Scientist: The site on this copper-binding protein from Rahnella mixes charged side chains with methionines and aromatic rings, mostly on strands and loops. How does a nanobody cover the oily parts while satisfying the polar ones?

The target sequence: MDGHTMAMENVQTYESEGVITQWQSDRVGISHHAIPALKWPAMTMNFRLPPEIAANSLPAGTPVAFSFVKTDTAYQLLTLTPLKR

The starting nanobody: QVQLQESGGGLVQPGGSLRLSCAASGFTFSDYPMSWVRQAPGEGREWVSYISDGGDMLYYADSVKGRFTIARDNVKNTLYLLMDSLKSDDTAVYYCARAKSKNPTGHRDEDFDVWGQGTQVTVSS

Modelled complex:
């Protein structure tokens, strides 16, 4: 019965840290550190916001830790946590 | 004045990886969706991947899904194509191309108004 759970285990998640650059209703911009697993340099990107996170916006300039998944159609934010600095 | 300039191509073995870059200048990069398009020897151009102007919507040709990743940095005015698990069929000249409109359904050559000069990717055993 849990064969569908096996398919979800193939979704690769990624983690990084960065600084919020802008916050819109359905996406957030983050200037983030390099992500070697994706061979990404440090860069500024937009990520789609899940509704729970979108309700609790953070100001531009806020340092954050975050995780996301890359799907065939989007970079989808999974977690977003302000860093105490 | 309006320019796209690709780089990062090269010779790699099957299973290898490359990161292509496309530097944009002379226009407001963040206003335009972008694509990668490739042309293998003796063939027509094949659309590879699309990214929306904001970078939050992505599309891939079936032949590259799961192996290629498109990304953009609108601060550095740079488009990327991250290629993993390369195969001999991926051998081609890779072009970055600027879309004429924000409509994501246009993947034909006439849907792009600015093209780079291309960078060669060769995958050989």
């Amino acid at each position: 019965m849990d064969g569908h759970t096996m398919a979800m285990e193939n979704v690769q998640t990624y983690e990084s840290e960065g600084v919020i650059t802008q916050w819109q209703s359905d996406r957030v911009g983050i200037s983030h550190h390099a992500i070697p697993a994706l061979k990404w340099p440090a860069m500024t990107m937009n990520f789609r916001l899940p509704p729970e996170i979108a309700a609790n916006s953070l100001p531009a300039g806020t340092p954050v830790a975050f995780s996301f998944v890359k799907t065939d159609t989007a970079y989808q934010l999974l977690t977003l946590t302000p860093l105490k600095r | 004045q309006v320019q796209l300039q690709e780089s990062g191509g090269g010779l790699v073995q099957p299973g290898g990886s490359l990161r292509l870059s496309c530097a944009a200048s002379g226009f407001t990069f963040s206003d335009y969706p972008m694509s990668w398009v490739r042309q293998a020897p003796g063939e027509g151009r094949e659309w590879v991947s699309y990214i929306s102007d904001g970078g939050d919507m992505l599309y891939y040709a079936d032949s590259v899904k799961g192996r290629f990743t498109i990304a953009r940095d609108n601060v550095k005015n740079t488009l990327y194509l991250l290629m993993d698990s390369l195969k001999s069929d991926d051998t081609a000249v890779y072009y970055c191309a600027r879309a004429k409109s924000k409509n994501p359904t246009g993947h034909r050559d006439e849907d792009f108004d600015v093209w780079g000069q291309g960078t060669q990717v060769t995958v050989s055993s």

Colleague: Every structure and effect here comes from computation, not measurement. Numbering is sequential along each chain, with no antibody scheme.

The starting binder leans heavily on its framework. Its Ser17, Arg19, Leu82 and Asp84 gather around target Lys39, while its Asp73, Val75, Lys76 and Tyr80 meet the target stretch from Pro41 to Thr44. Its CDR2 loop adds contacts beyond that patch.

Scientist: What happens with Gly55Leu+Asp56Gly, in CDR2?

Colleague: This mutant underperforms the start by a wide margin in silico. Originally, binder Asp56 forms a salt bridge with target Arg27 and a backbone hydrogen bond to Arg48, while binder Gly55 grazes target Asn46 and Tyr75. The mutant has no reliable placement. Losing the charge or crowding the glycine's space could each be responsible.

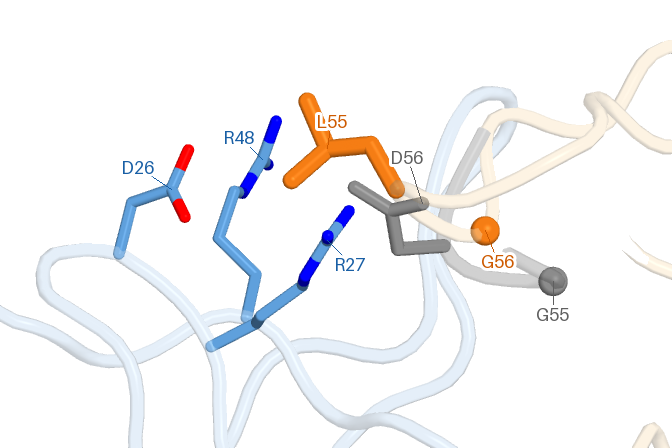
Gly55Leu+Asp56Gly, with old side chains in gray, new in orange, and target Asp26, Arg27 and Arg48 in blue. The close-ups each come from a single predicted structure, whose polar contacts are dashed; the discussion ignores those that don't recur across predictions.

Scientist: And Leu58Ile, in the same loop?

Colleague: It underperforms the start. Both residues rest against target Thr73, Ala74 and Tyr75 and pair backbones with Thr73. Elsewhere, binder Tyr60 loses contact with target Asp72, while binder Asp56 gains packing on target Arg48. Branching closer to the backbone may shift the loop's fit.

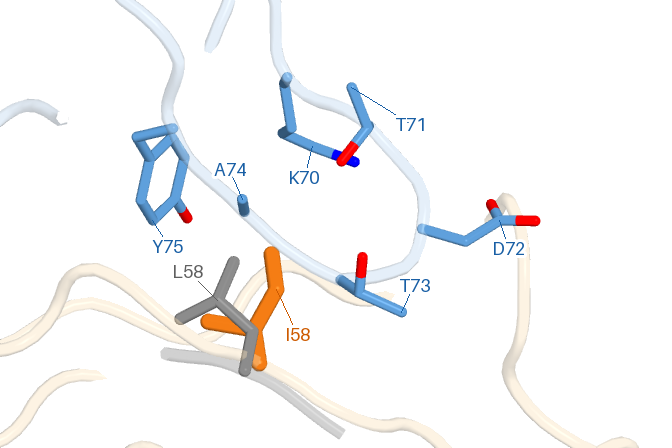
Leu58Ile beside target Lys70 through Tyr75.

Scientist: What about Leu58Gln?

Colleague: The start outperforms it too. Leucine's contacts with target Thr73 through Tyr75 give way to an uncertain pose. A polar amide is probably a poor replacement for hydrocarbon on that surface.

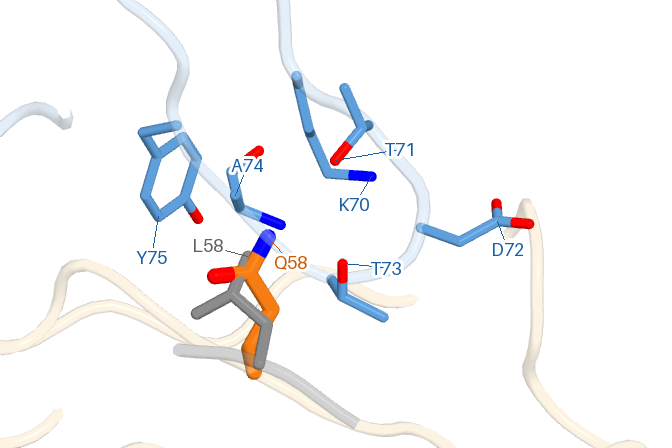
Leu58Gln with target Lys70 through Tyr75.

Scientist: How does Gly55Trp+Asp56Gln fare?

Colleague: It heavily underperforms the start, and no dependable pose emerges. Glutamine cannot reproduce the aspartate's salt bridge to target Arg27, and tryptophan adds a large ring where glycine only brushes the target. Their effects cannot be separated.

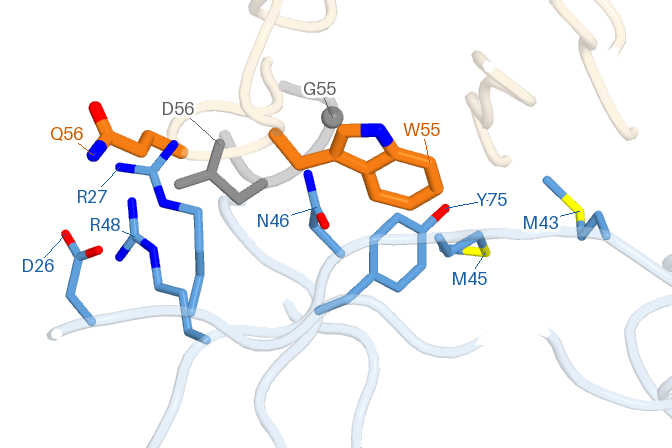
Gly55Trp+Asp56Gln laid onto the earlier design's pose, with target residues including Arg27, Asn46, Arg48 and Tyr75.

Scientist: What does Tyr59Phe do?

Colleague: It comes out about level with the start, which remains the best design so far. Either ring at this CDR2 position only skims target Asp72, so the hydroxyl seems to contribute little.

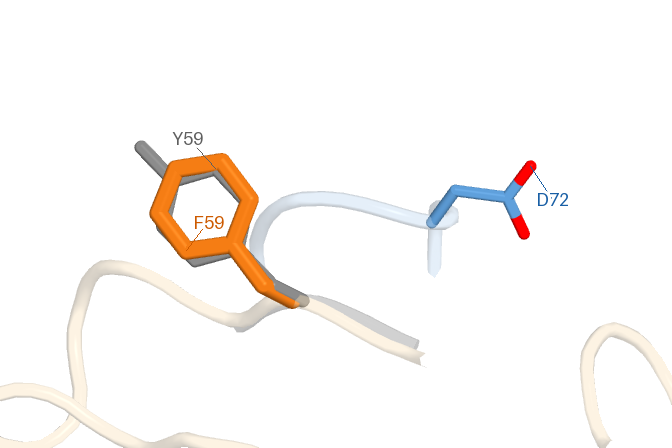
Tyr59Phe near target Asp72.

Scientist: And Thr105Glu, in CDR3?

Colleague: This one outperforms the start in silico and is carried forward. Neither residue touches the target consistently, although binder Thr69 gains a hydrogen bond to target Lys70. The added negative charge may act indirectly, but the contacts do not show how.

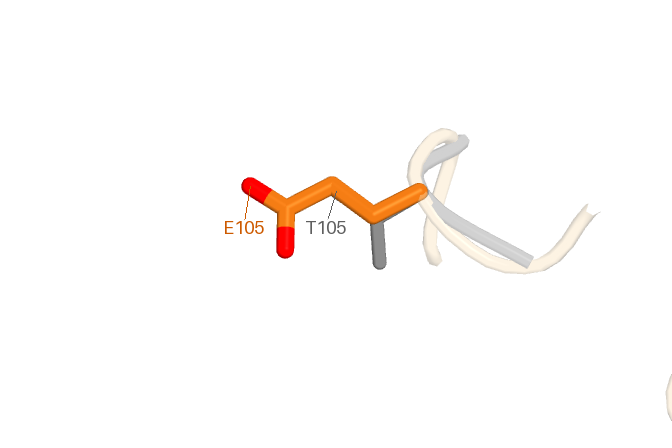
Thr105Glu, with no target residue close enough to draw.

Scientist: On that background, what about Asp56Trp?

Colleague: It underperforms the best design so far by a large margin. In that design, binder Asp56 forms salt bridges with both target Arg27 and Arg48, besides its backbone hydrogen bond to Arg48. With tryptophan, the binder cannot be placed with confidence. This single substitution suggests that a small acid suits the arginine pair much better than a bulky neutral ring.

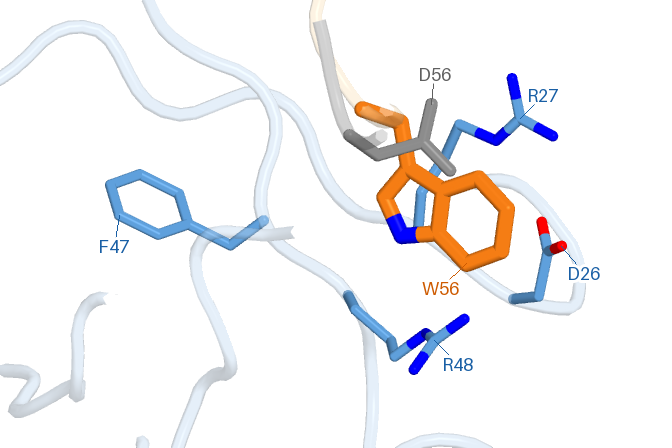
Asp56Trp with target Asp26, Arg27, Phe47 and Arg48.

Scientist: What comes of Gly54Val+Asp111Asn?

Colleague: The pair outperforms the best design so far, and both substitutions join Glu105. In CDR2, Val54 keeps glycine's backbone hydrogen bond to target Asn46 and adds packing against target Arg27, whose side chain offers a hydrocarbon stem as well as a charge. Position 111, in CDR3, has no lasting contact before or after. The new packing is a plausible cause, though this mutant does not isolate it.

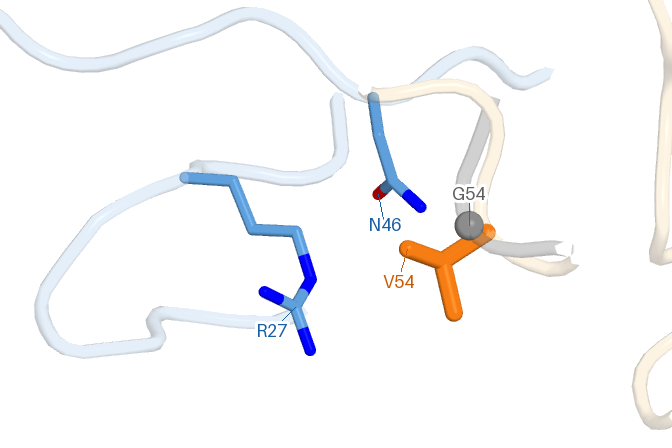
Gly54Val beside target Arg27 and Asn46.

Scientist: And Val54Ile+Asp109Glu?

Colleague: That mutant underperforms the best design so far. Isoleucine makes valine's contacts with target Arg27 and Asn46, and CDR3 position 109 stays off the interface. Binder Asp56 even loses its proximity to the like-charged target Asp26, so the contacts leave the decline unexplained.

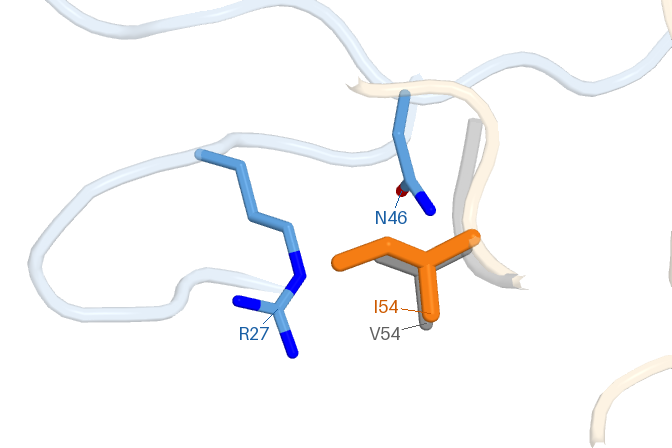
Val54Ile beside target Arg27 and Asn46.

Scientist: What about Pro33Ala, in CDR1?

Colleague: It roughly matches the best design so far and is not kept. Neither proline nor alanine engages the target steadily, which fits the lack of change.

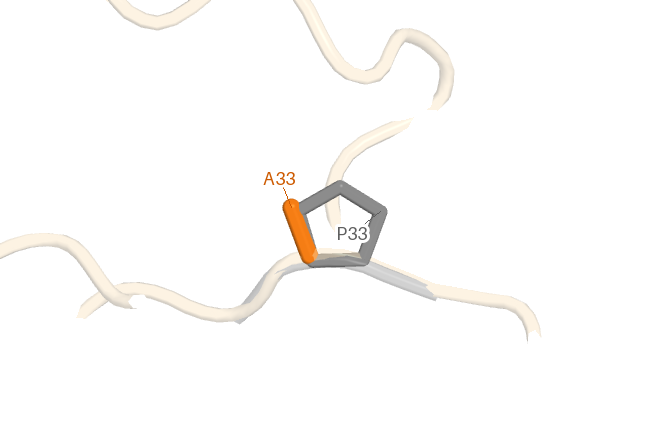
Pro33Ala, with no target residue within drawing range.

Scientist: How does Val54Asp do?

Colleague: In silico it greatly underperforms the best design so far. Aspartate retains the backbone hydrogen bond to target Asn46 and trades packing on Arg27 for a salt bridge, while binder Tyr60 loses contact with target Asp72. The bridge may not repay the cost of stripping water from the acid, or of placing it near binder Asp56.

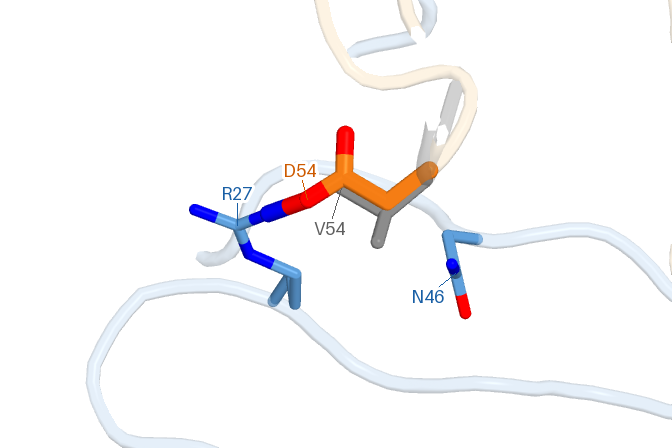
Val54Asp with target Arg27 and Asn46.

Scientist: And Val54Gln+Leu58Met?

Colleague: The best design so far outperforms it by a long way. Gln54 preserves the contacts with target Arg27 and Asn46, and Met58 those with target Thr73 through Tyr75, but other contacts shift. Binder Asp56 moves away from target Asp26 and swaps its backbone hydrogen bond to Arg48 for packing. Binder Tyr59 settles against target Thr73, and binder Thr69 leaves target Tyr75. The longer, more flexible side chains may fit less well, though neither can be blamed alone.

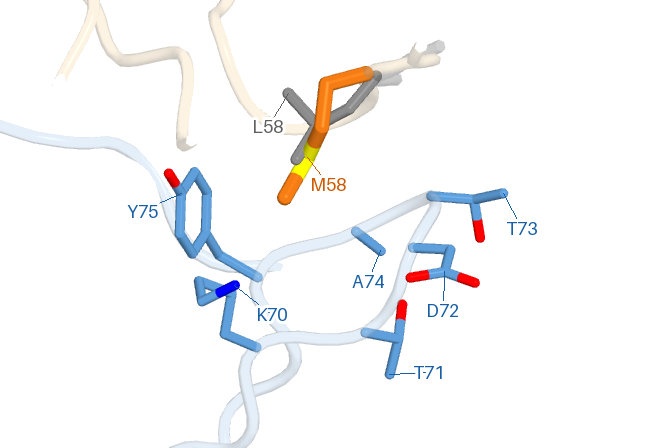
Leu58Met beside target Lys70 through Tyr75.

Scientist: What does His107Leu do, in CDR3?

Colleague: It underperforms the best design so far. Neither the polar ring nor the hydrophobic leucine holds a target contact, so the interface offers no explanation.

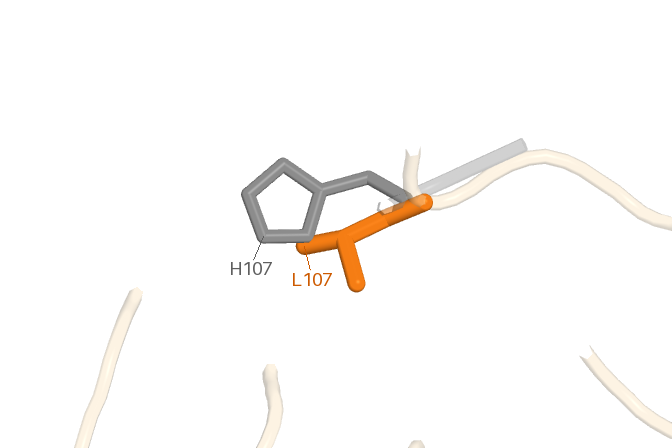
His107Leu, with no target residue near enough to show.

Scientist: What about Val54Ser+Asn103Leu?

Colleague: This mutant sharply underperforms the best design so far, and its pose is unresolved. Small, polar serine probably cannot replace valine's packing on target Arg27. Binder Asn103 has no stable target contact beforehand, but an effect of leucine on CDR3 remains possible.

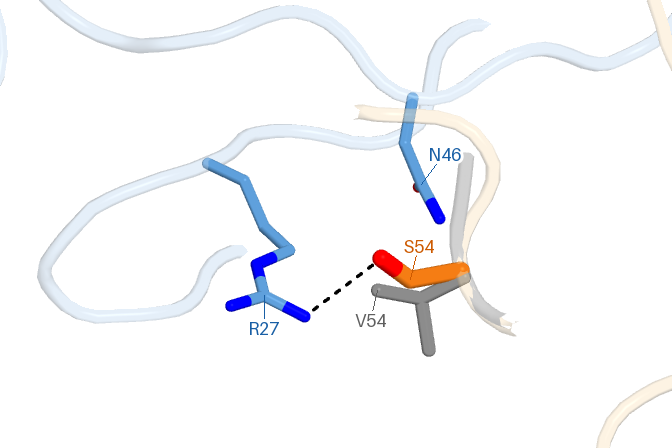
Val54Ser with target Arg27 and Asn46.

Scientist: How does Tyr59Arg fare?

Colleague: It outperforms the best design so far in silico and is kept. Tyrosine grazes target Asp72, and arginine lightly touches both Asp72 and Thr73, while binder Thr69 loses its packing on target Tyr75. Since phenylalanine makes little difference here, attraction between the new positive charge and Asp72 is a reasonable inference, although no salt bridge appears.

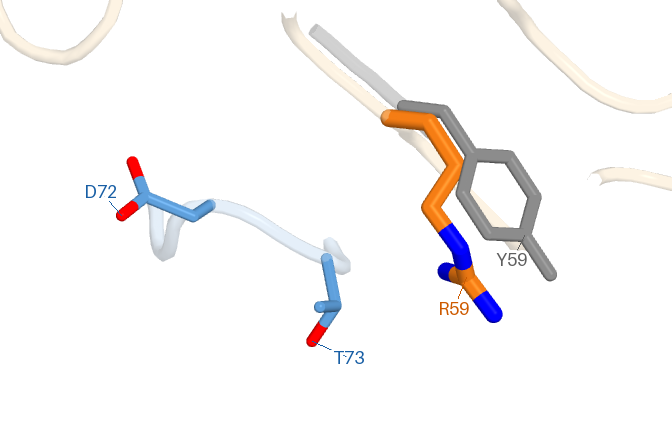
Tyr59Arg near target Asp72 and Thr73.

Scientist: And Val54Gly+Phe112Tyr?

Colleague: It underperforms the best design so far. Glycine keeps the backbone hydrogen bond to target Asn46 but gives up the packing on Arg27. Binder Asp56 now lies against that arginine, forms a salt bridge with it and clears target Asp26, yet the design still declines. CDR3 position 112 has no steady contact with either ring. This supports a role for valine, with the second substitution leaving some doubt.

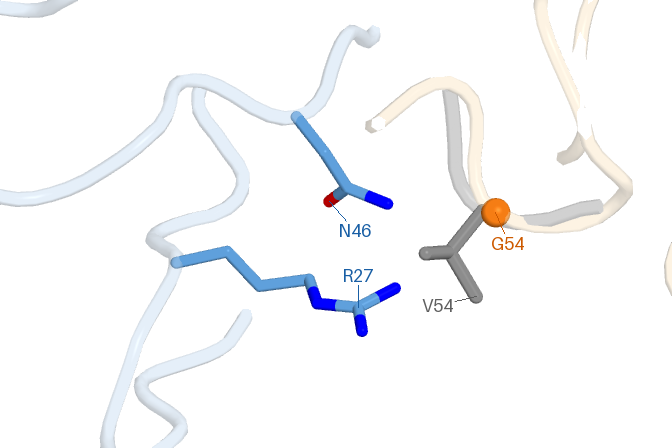
Val54Gly beside target Arg27 and Asn46.

Scientist: Which design is best overall?

Colleague: The one carrying Gly54Val+Tyr59Arg+Thr105Glu+Asp111Asn. It far outperforms the start in silico, and its interface is predicted with moderate confidence.

Its sequence: QVQLQESGGGLVQPGGSLRLSCAASGFTFSDYPMSWVRQAPGEGREWVSYISDVGDMLRYADSVKGRFTIARDNVKNTLYLLMDSLKSDDTAVYYCARAKSKNPEGHRDENFDVWGQGTQVTVSS

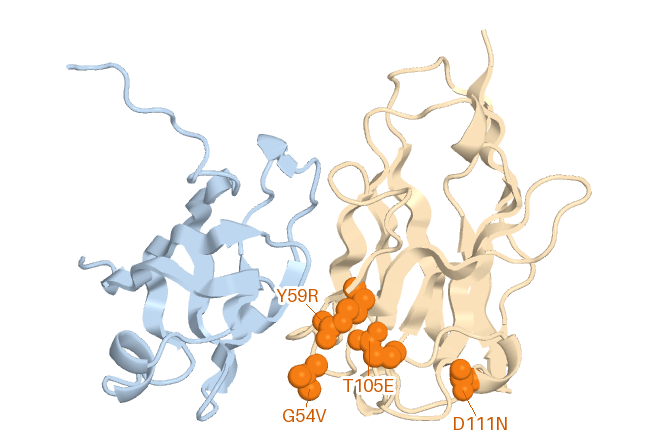
The whole final complex, with the target in pale blue, the binder in pale orange and side chains that differ from the start as orange spheres.

Scientist: So what does this target want from a binder?

Colleague: The predictions favor an interface shared between framework and CDR2. Binder Ser17, Arg19, Leu82 and Asp84 give target Lys39 hydrogen bonds, packing and a countercharge. Binder Asp73, Val75, Lys76 and Tyr80 cover target Pro41 through Thr44, and binder Tyr60, Lys65, Thr69 and Ile70 meet target Lys70, Asp72 and Tyr75. None of these framework positions is varied, so their importance rests on modelled contacts alone.

In CDR2, the predictions favor compact, hydrophobic valine at 54 against target Arg27, glycine at 55, aspartate at 56, leucine at 58 against target Thr73 through Tyr75, and arginine at 59 near target Asp72. Gly55 only ever changes together with Asp56, so its case is less certain. In the best design, Asp56 keeps its backbone hydrogen bond to target Arg48 but has no salt bridge, so its value may go beyond charge pairing. CDR3 appears to matter without steady contact, with Glu105 and His107 favored and Asn111 retained alongside Val54.

The predictions argue against a bulky ring at 56, isoleucine or glutamine at 58, and an acid at 54, even when that acid forms a salt bridge.